The surface that this binder covers on its target, a DUF1508 domain-containing protein, is formed by beta strands, the loops around them and a neighbouring helix. Nonpolar side chains lie between strand and helix, bordered by polar residues and exposed backbone. Every structure and binding outcome described here is computed, and none has been checked by experiment.

The target's sequence is: MAAKFEISKDKAGKFRFHLKAANGEIVAQSQGYEMKESAYKGIESVKTSAPAAKVVDLTEPAHAHN

The starting design, a minibinder of 80 residues, is: LSADGFTPRQKAVHQRLINFHTRVADENPDNPDINTKGIVFLIMLVHGFSGAAAIAFAELLSPDDRAEFLRLVDEFDRAA

A model of the two together, with the target as the first chain:
């Protein structure tokens, strides 16, 4: 099972997204958003920002290795 | 993408880092970079490349929150 972003409503009715690993474990949770569209935009921000993150390591990471 | 490589102590600290990020992001909705960079840090932590992402996220935090965050990162590293 691949990793996925899930959007849900919290108790206050705000939208949040979670990043779930393949095993179902939550890796990260977003802030609460008033509108679902904002949660989608937040997901896009994460997707574009993660590849741009600097890796200063001399050794290949486990994710890229696989 | 998985936390399966984390020790039990690291998993506990990982949850504390998720909770920390959620609180700080909720308290600062006017700065969406806090939410984004905190999540990027959490992704990079699972991949084992968290150093640069930790610095980028920490730079957005108040001095007190930054100190707490860096202490949690240190705890995570020591829990290996």
């Amino acid at each position: 099972m691949a990793a996925k972003f899930e959007i849900s409503k919290d108790k206050a009715g705000k939208f949040r997204f979670h990043l779930k690993a393949a095993n179902g474990e939550i890796v990260a949770q977003s802030q609460g958003y008033e509108m679902k569209e904002s949660a989608y935009k937040g997901i896009e921000s994460v997707k574009t920002s993660a590849p741009a993150a600097k890796v200063v390591d001399l050794t290949e990471p486990a994710h890229a290795h696989n | 993408l998985s936390a399966d490589g984390f020790t039990p102590r690291q998993k506990a600290v990982h949850q504390r880092l998720i909770n920390f990020h959620t609180r700080v992001a909720d308290e600062n909705p006017d700065n969406p970079d806090i939410n984004t960079k905190g999540i990027v840090f959490l992704i990079m932590l699972v991949h084992g490349f968290s150093g640069a992402a930790a610095i980028a996220f920490a730079e957005l935090l108040s001095p007190d929150d930054r100190a707490e965050f860096l202490r949690l990162v240190d705890e995570f590293d020591r829990a290996a």

The binder's first helix follows target residues V27 to G32, its second reaches across to the target's helix, and its N-terminal loop lies near target N23 and E25. Each mutant is made from the best design so far, the incumbent, and compared with it.

When N to Y at position 35 is applied, binding is predicted to weaken. In the second helix, asparagine rests against target S30 and Q31 and hydrogen-bonds to Y33 and the Q31 backbone. The mutant cannot be placed reliably, perhaps because a bulky ring cannot reproduce those short-range bonds.

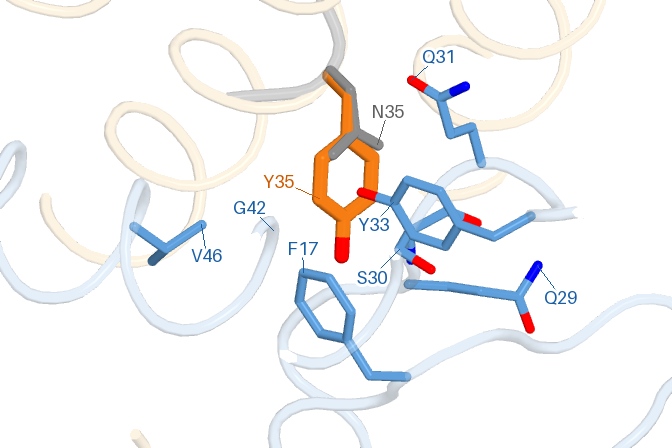
N to Y at position 35, overlaid on the incumbent's pose near target S30, Q31 and Y33, with the old side chain gray, the new one orange and target residues blue. Dashes in these pictures mark polar contacts in a single prediction; some don't hold up in repeat predictions, and the text doesn't count them.

The mutant with A to L at position 3 is predicted to bind far better, and becomes the incumbent. In the N-terminal loop, alanine hardly reaches target E25, whereas leucine lies against it, probably covering the glutamate's nonpolar stem. The gain comes although binder D4 loses its hydrogen bond to target N23 and binder V46 leaves target V27.

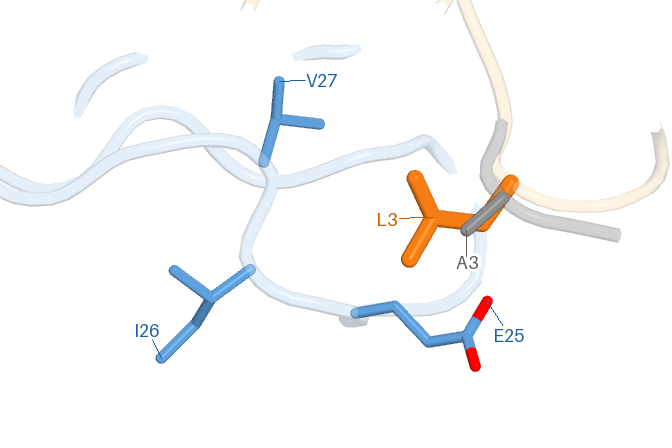
A to L at position 3, beside target E25, I26 and V27.

Computed affinity following L to M at position 1 turns out higher, and this substitution is also kept. Methionine retains the contacts with target L19 and V27 but gives up target A3, while binder V46 returns to target V27. A flexible, unbranched chain may let the terminus settle more comfortably.

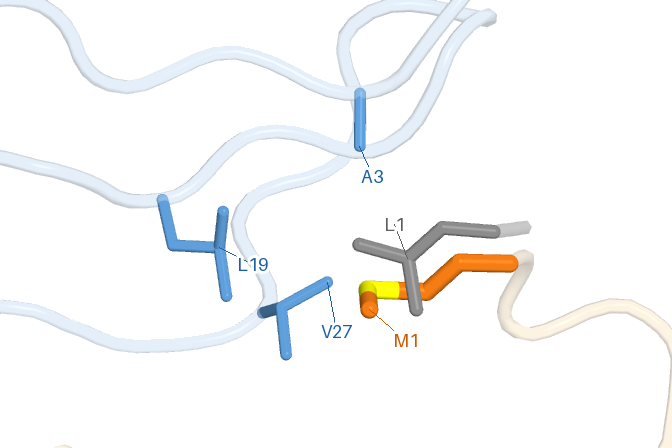
L to M at position 1, with target A3, L19 and V27.

Judged against the incumbent, the mutant with I to H at position 18 has a far looser predicted hold. Isoleucine in the first helix meets target I26, and with histidine no dependable complex emerges. A polar ring presumably suits this hydrocarbon contact poorly.

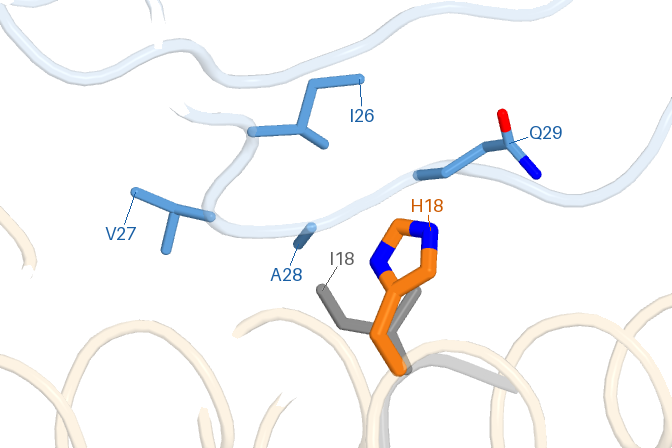
I to H at position 18, along target I26 to Q29.

With T to L at position 36, the binder is expected to bind far less avidly. Either residue touches S45 and V46 on the target's helix, but with leucine, binder N35 loses its packing against target S30, as does binder V40 against target S49. The larger side chain seems to prop its neighbours away.

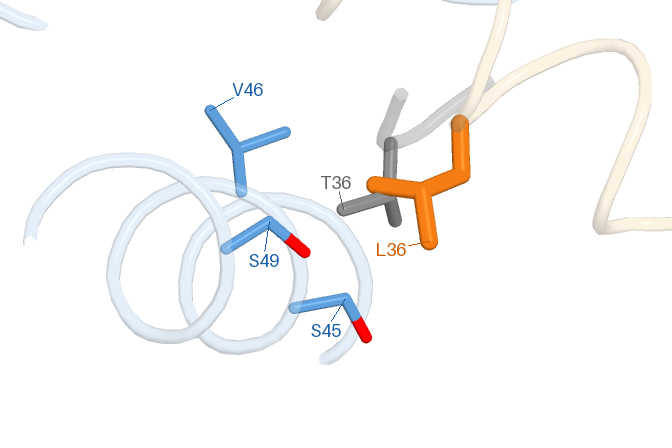
T to L at position 36, facing target S45, V46 and S49.

When L to N at position 3 is applied, modelled binding weakens sharply. Asparagine trades packing against target E25 for a hydrogen bond to it, while binder D4 and I18 regain target N23 and V27 respectively. Hydrogen bonds must compete with water, and these may not repay the loss of leucine's packing.

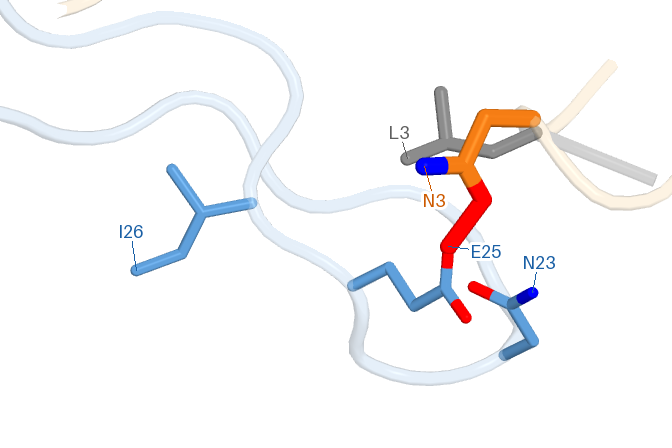
L to N at position 3, near target N23, E25 and I26.

For N to G at position 35, the prediction is poorer binding. Glycine only grazes target Q31, and the hydrogen bonds to that residue's backbone and to target Y33 vanish. Together with the tyrosine result, this suggests that asparagine's particular reach and polarity matter.

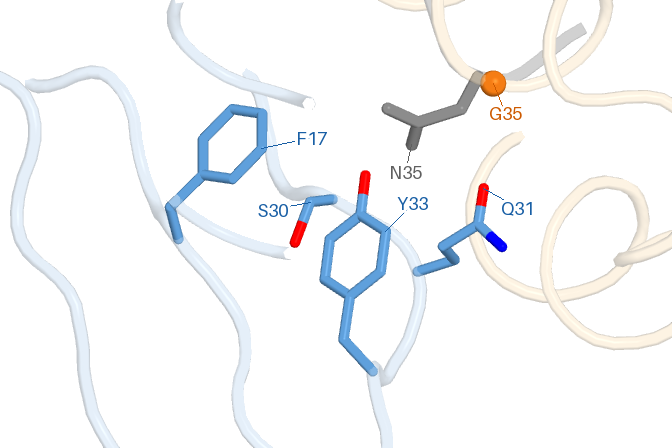
N to G at position 35, with target S30, Q31 and Y33.

Predicted affinity after L to Y at position 3 is much lower. Tyrosine still lies against target E25, but binder K11 loses its salt bridge to that glutamate and binder M1 leaves target V27. The ring appears to rearrange the loop, at a cost that the returning contacts of binder D4 and I18 do not cover.

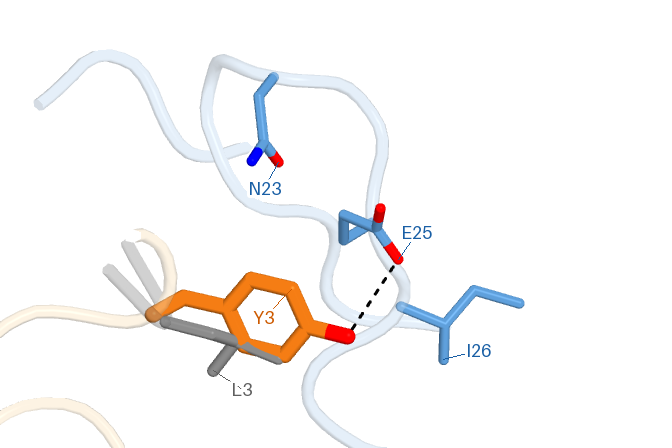
L to Y at position 3, near target N23, E25 and I26.

Compared with the incumbent, H to Q at position 14 gives a far weaker computed grip. This first-helix histidine both leans on target V27 and hydrogen-bonds to its backbone. Glutamine can also form hydrogen bonds, yet the mutant's placement is uncertain, so the ring's shape probably counts.

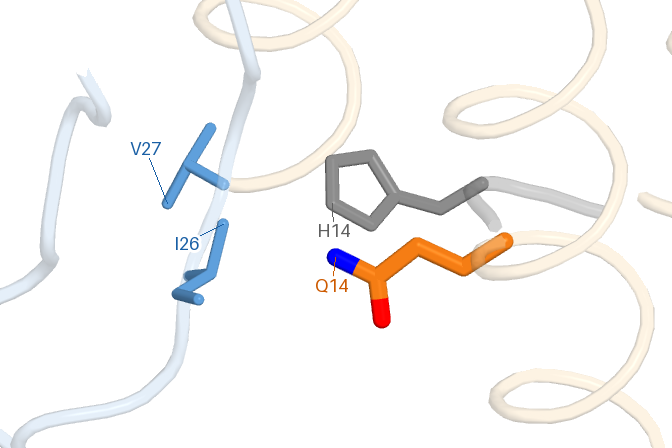
H to Q at position 14, beside target I26 and V27.

With L to R at position 3, the binder is predicted to bind much less avidly. Arginine keeps the packing against target E25 and adds a salt bridge, and binder D4 and I18 again recover target N23 and V27. These apparently favorable contacts do not explain the decline.

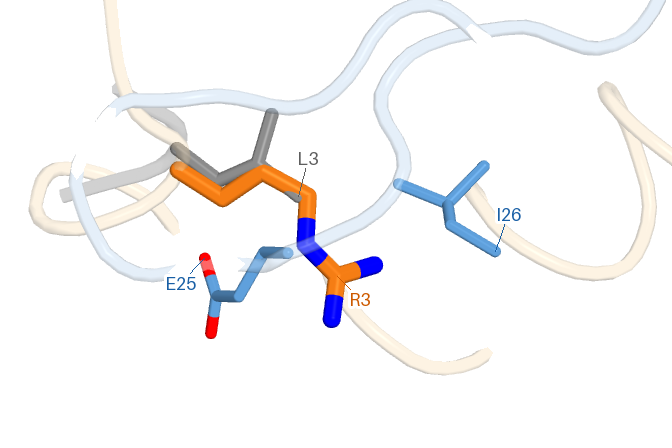
L to R at position 3, beside target E25 and I26.

When F to W at position 49 is applied, predicted binding stays about the same, and the incumbent stands. From a binder loop, either ring rests on target V55, so the extra aromatic surface seems to add nothing.

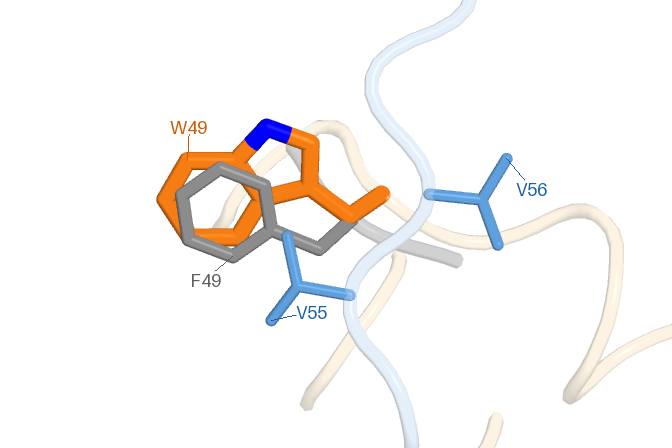
F to W at position 49, with target V55 and V56.

The mutant with H to E at position 14 binds far worse in the model. No trustworthy arrangement replaces histidine's hold on target V27. Like glutamine, glutamate lacks the ring, and it also brings a charge that would be costly to bury.

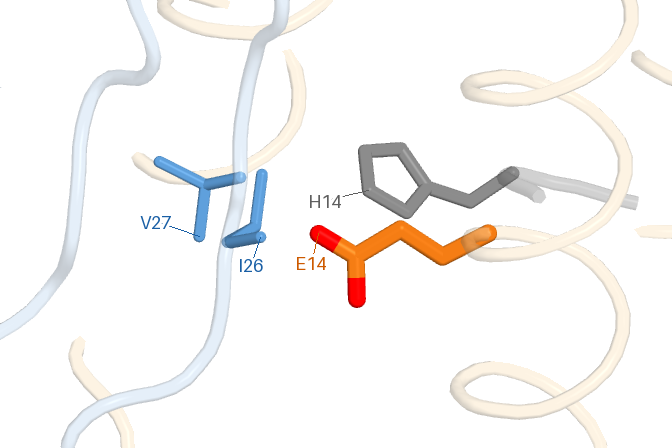
H to E at position 14, beside target I26 and V27.

Computed affinity following F to K at position 49 comes out higher, making this mutant the incumbent. Lysine only brushes target V55, where phenylalanine was in full contact, and binder M1 picks up target A3. The ring is evidently dispensable, though the local contacts leave the gain unexplained.

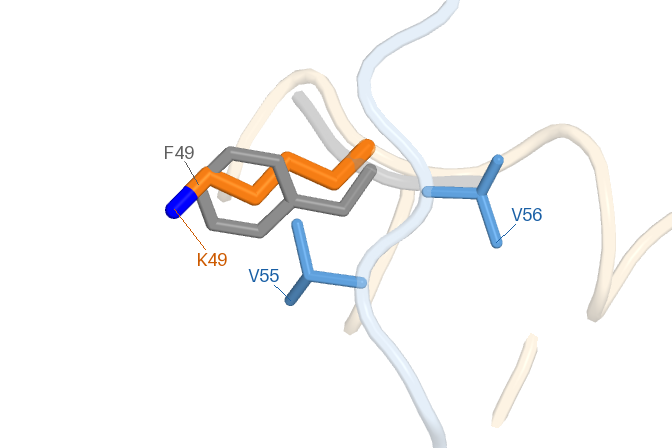
F to K at position 49, with target V55 and V56.

Judged against this new incumbent, L to R at position 3 gives a looser predicted hold. Arginine adds a salt bridge and, through its backbone, a hydrogen bond to the packing against target E25. Binder M44 and H47 reach target A53 and V55 respectively, while binder M1 loses target A3. Again, pairing charges does not make arginine a match for leucine.

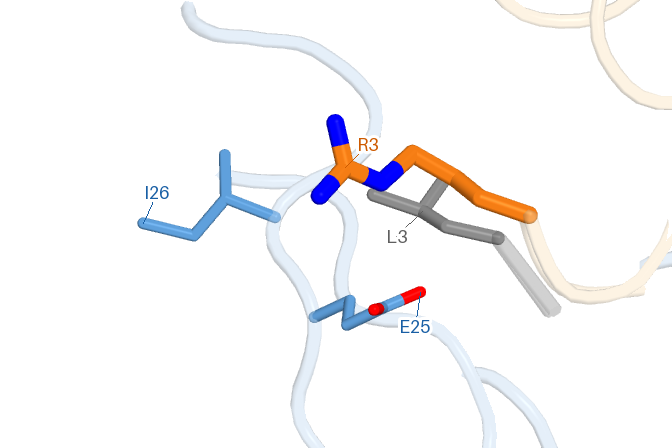
L to R at position 3, shown with target E25 and I26.

With D to W at position 26, far less avid binding is expected. Aspartate in the first helix forms a salt bridge with target R16 and a hydrogen bond to the target's G32 backbone. The tryptophan mutant finds no convincing position, plausibly because a large neutral ring cannot stand in for this compact, charged anchor.

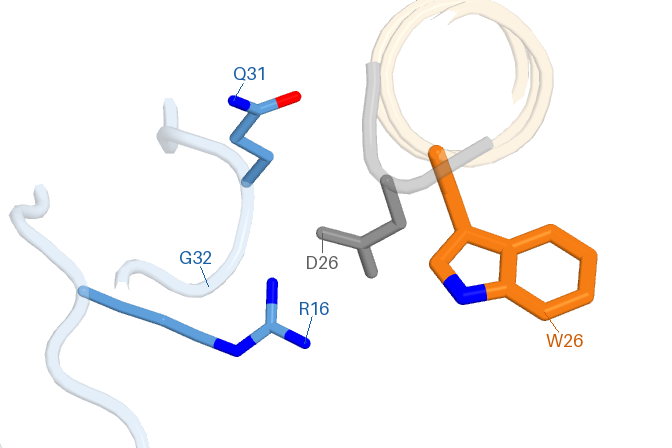
D to W at position 26, near target R16, Q31 and G32.

When I to T at position 39 is applied, contact with the target is predicted to weaken. From the second helix, isoleucine fits among target F17, A28, S30 and V46, of which the smaller threonine reaches only V46. Binder T36 also slips off target V46, and new hydrogen bonds from binder T22 to the target's Q29 backbone and from T36 to target S45 do not compensate.

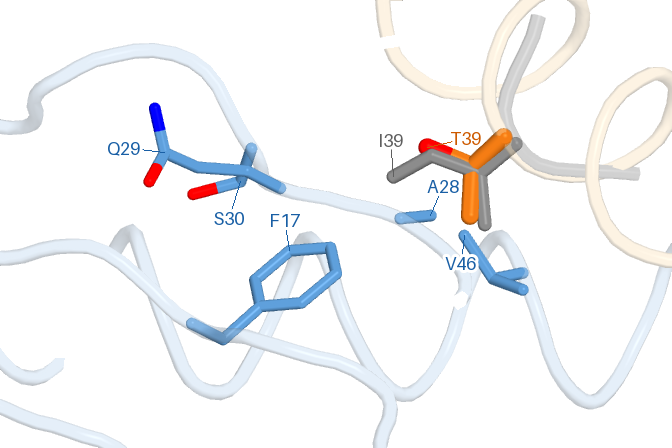
I to T at position 39, among target F17, A28, S30 and V46.

For I to E at position 39, the prediction is far poorer binding. Isoleucine's snug fit gives way to a complex that cannot be modelled with assurance. This largely nonpolar site probably tolerates a buried charge even less than it does threonine.

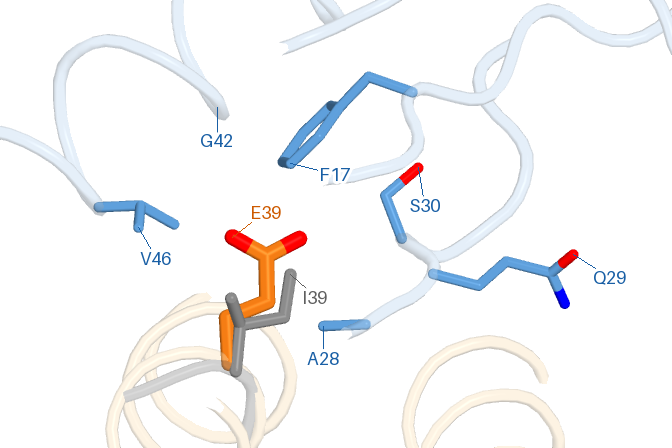
I to E at position 39, overlaid on the incumbent's pose among target F17, A28, S30 and V46.

Modelled affinity following T to Q at position 22 turns out much lower. Threonine in the first helix hydrogen-bonds to target Q29, whereas glutamine lies against target R16 instead, and binder I18 now touches Q29. Though still polar, the longer side chain seems to have the wrong reach for that bond.

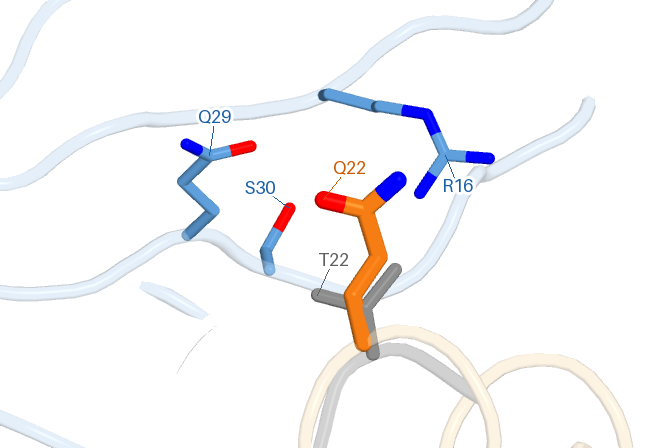
T to Q at position 22, with target R16, Q29 and S30.

Set beside the incumbent, the mutant with T to Y at position 22 has a far looser predicted hold. Tyrosine presses against target Q29 without the hydrogen bond. As with glutamine, packing appears to be a poor exchange for threonine's well-placed hydroxyl.

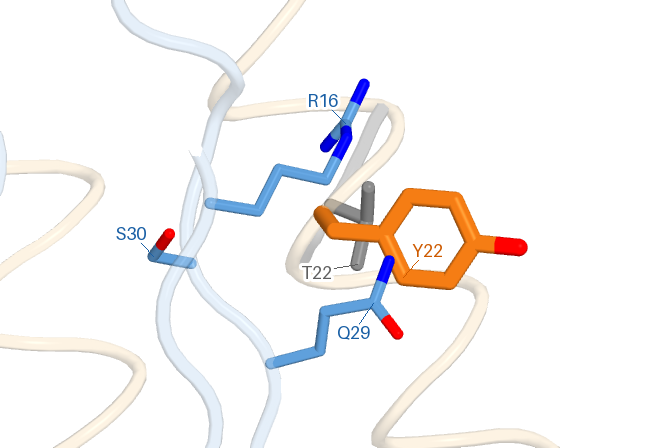
T to Y at position 22, with target R16, Q29 and S30.

The best design overall carries L to M at position 1, A to L at position 3 and F to K at position 49. Its interface is modelled with confidence, and it is predicted to bind far better than the start.

Its sequence is: MSLDGFTPRQKAVHQRLINFHTRVADENPDNPDINTKGIVFLIMLVHGKSGAAAIAFAELLSPDDRAEFLRLVDEFDRAA

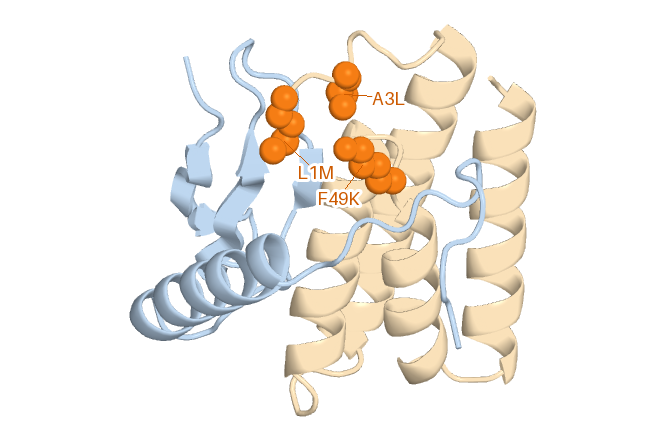
The whole final complex, with the target pale blue, the binder pale orange and the side chains that differ from the start as orange spheres.

Against this target, the predictions favor a nonpolar centre edged by closely fitted polar groups. Binder I39 fills the site around target F17, A28 and V46, and binder I18 covers target I26. Around them, the preferred binder residues are histidine at 14 for the target's V27 backbone, threonine at 22 for target Q29, aspartate at 26 for target R16 and G32, and asparagine at 35 for target Q31 and Y33. In the binder's loops, the predictions favor methionine at 1, leucine at 3 even though it faces a glutamate, and lysine over an aromatic ring at 49.

They argue against polar or charged replacements for the isoleucines, against extra bulk at binder positions 22, 26, 35 and 36, and against giving up the ring at 14 or the side chain at 35. At position 3, neither an aromatic ring, a hydrogen bond nor a salt bridge is predicted to serve as well as leucine's simple aliphatic contact.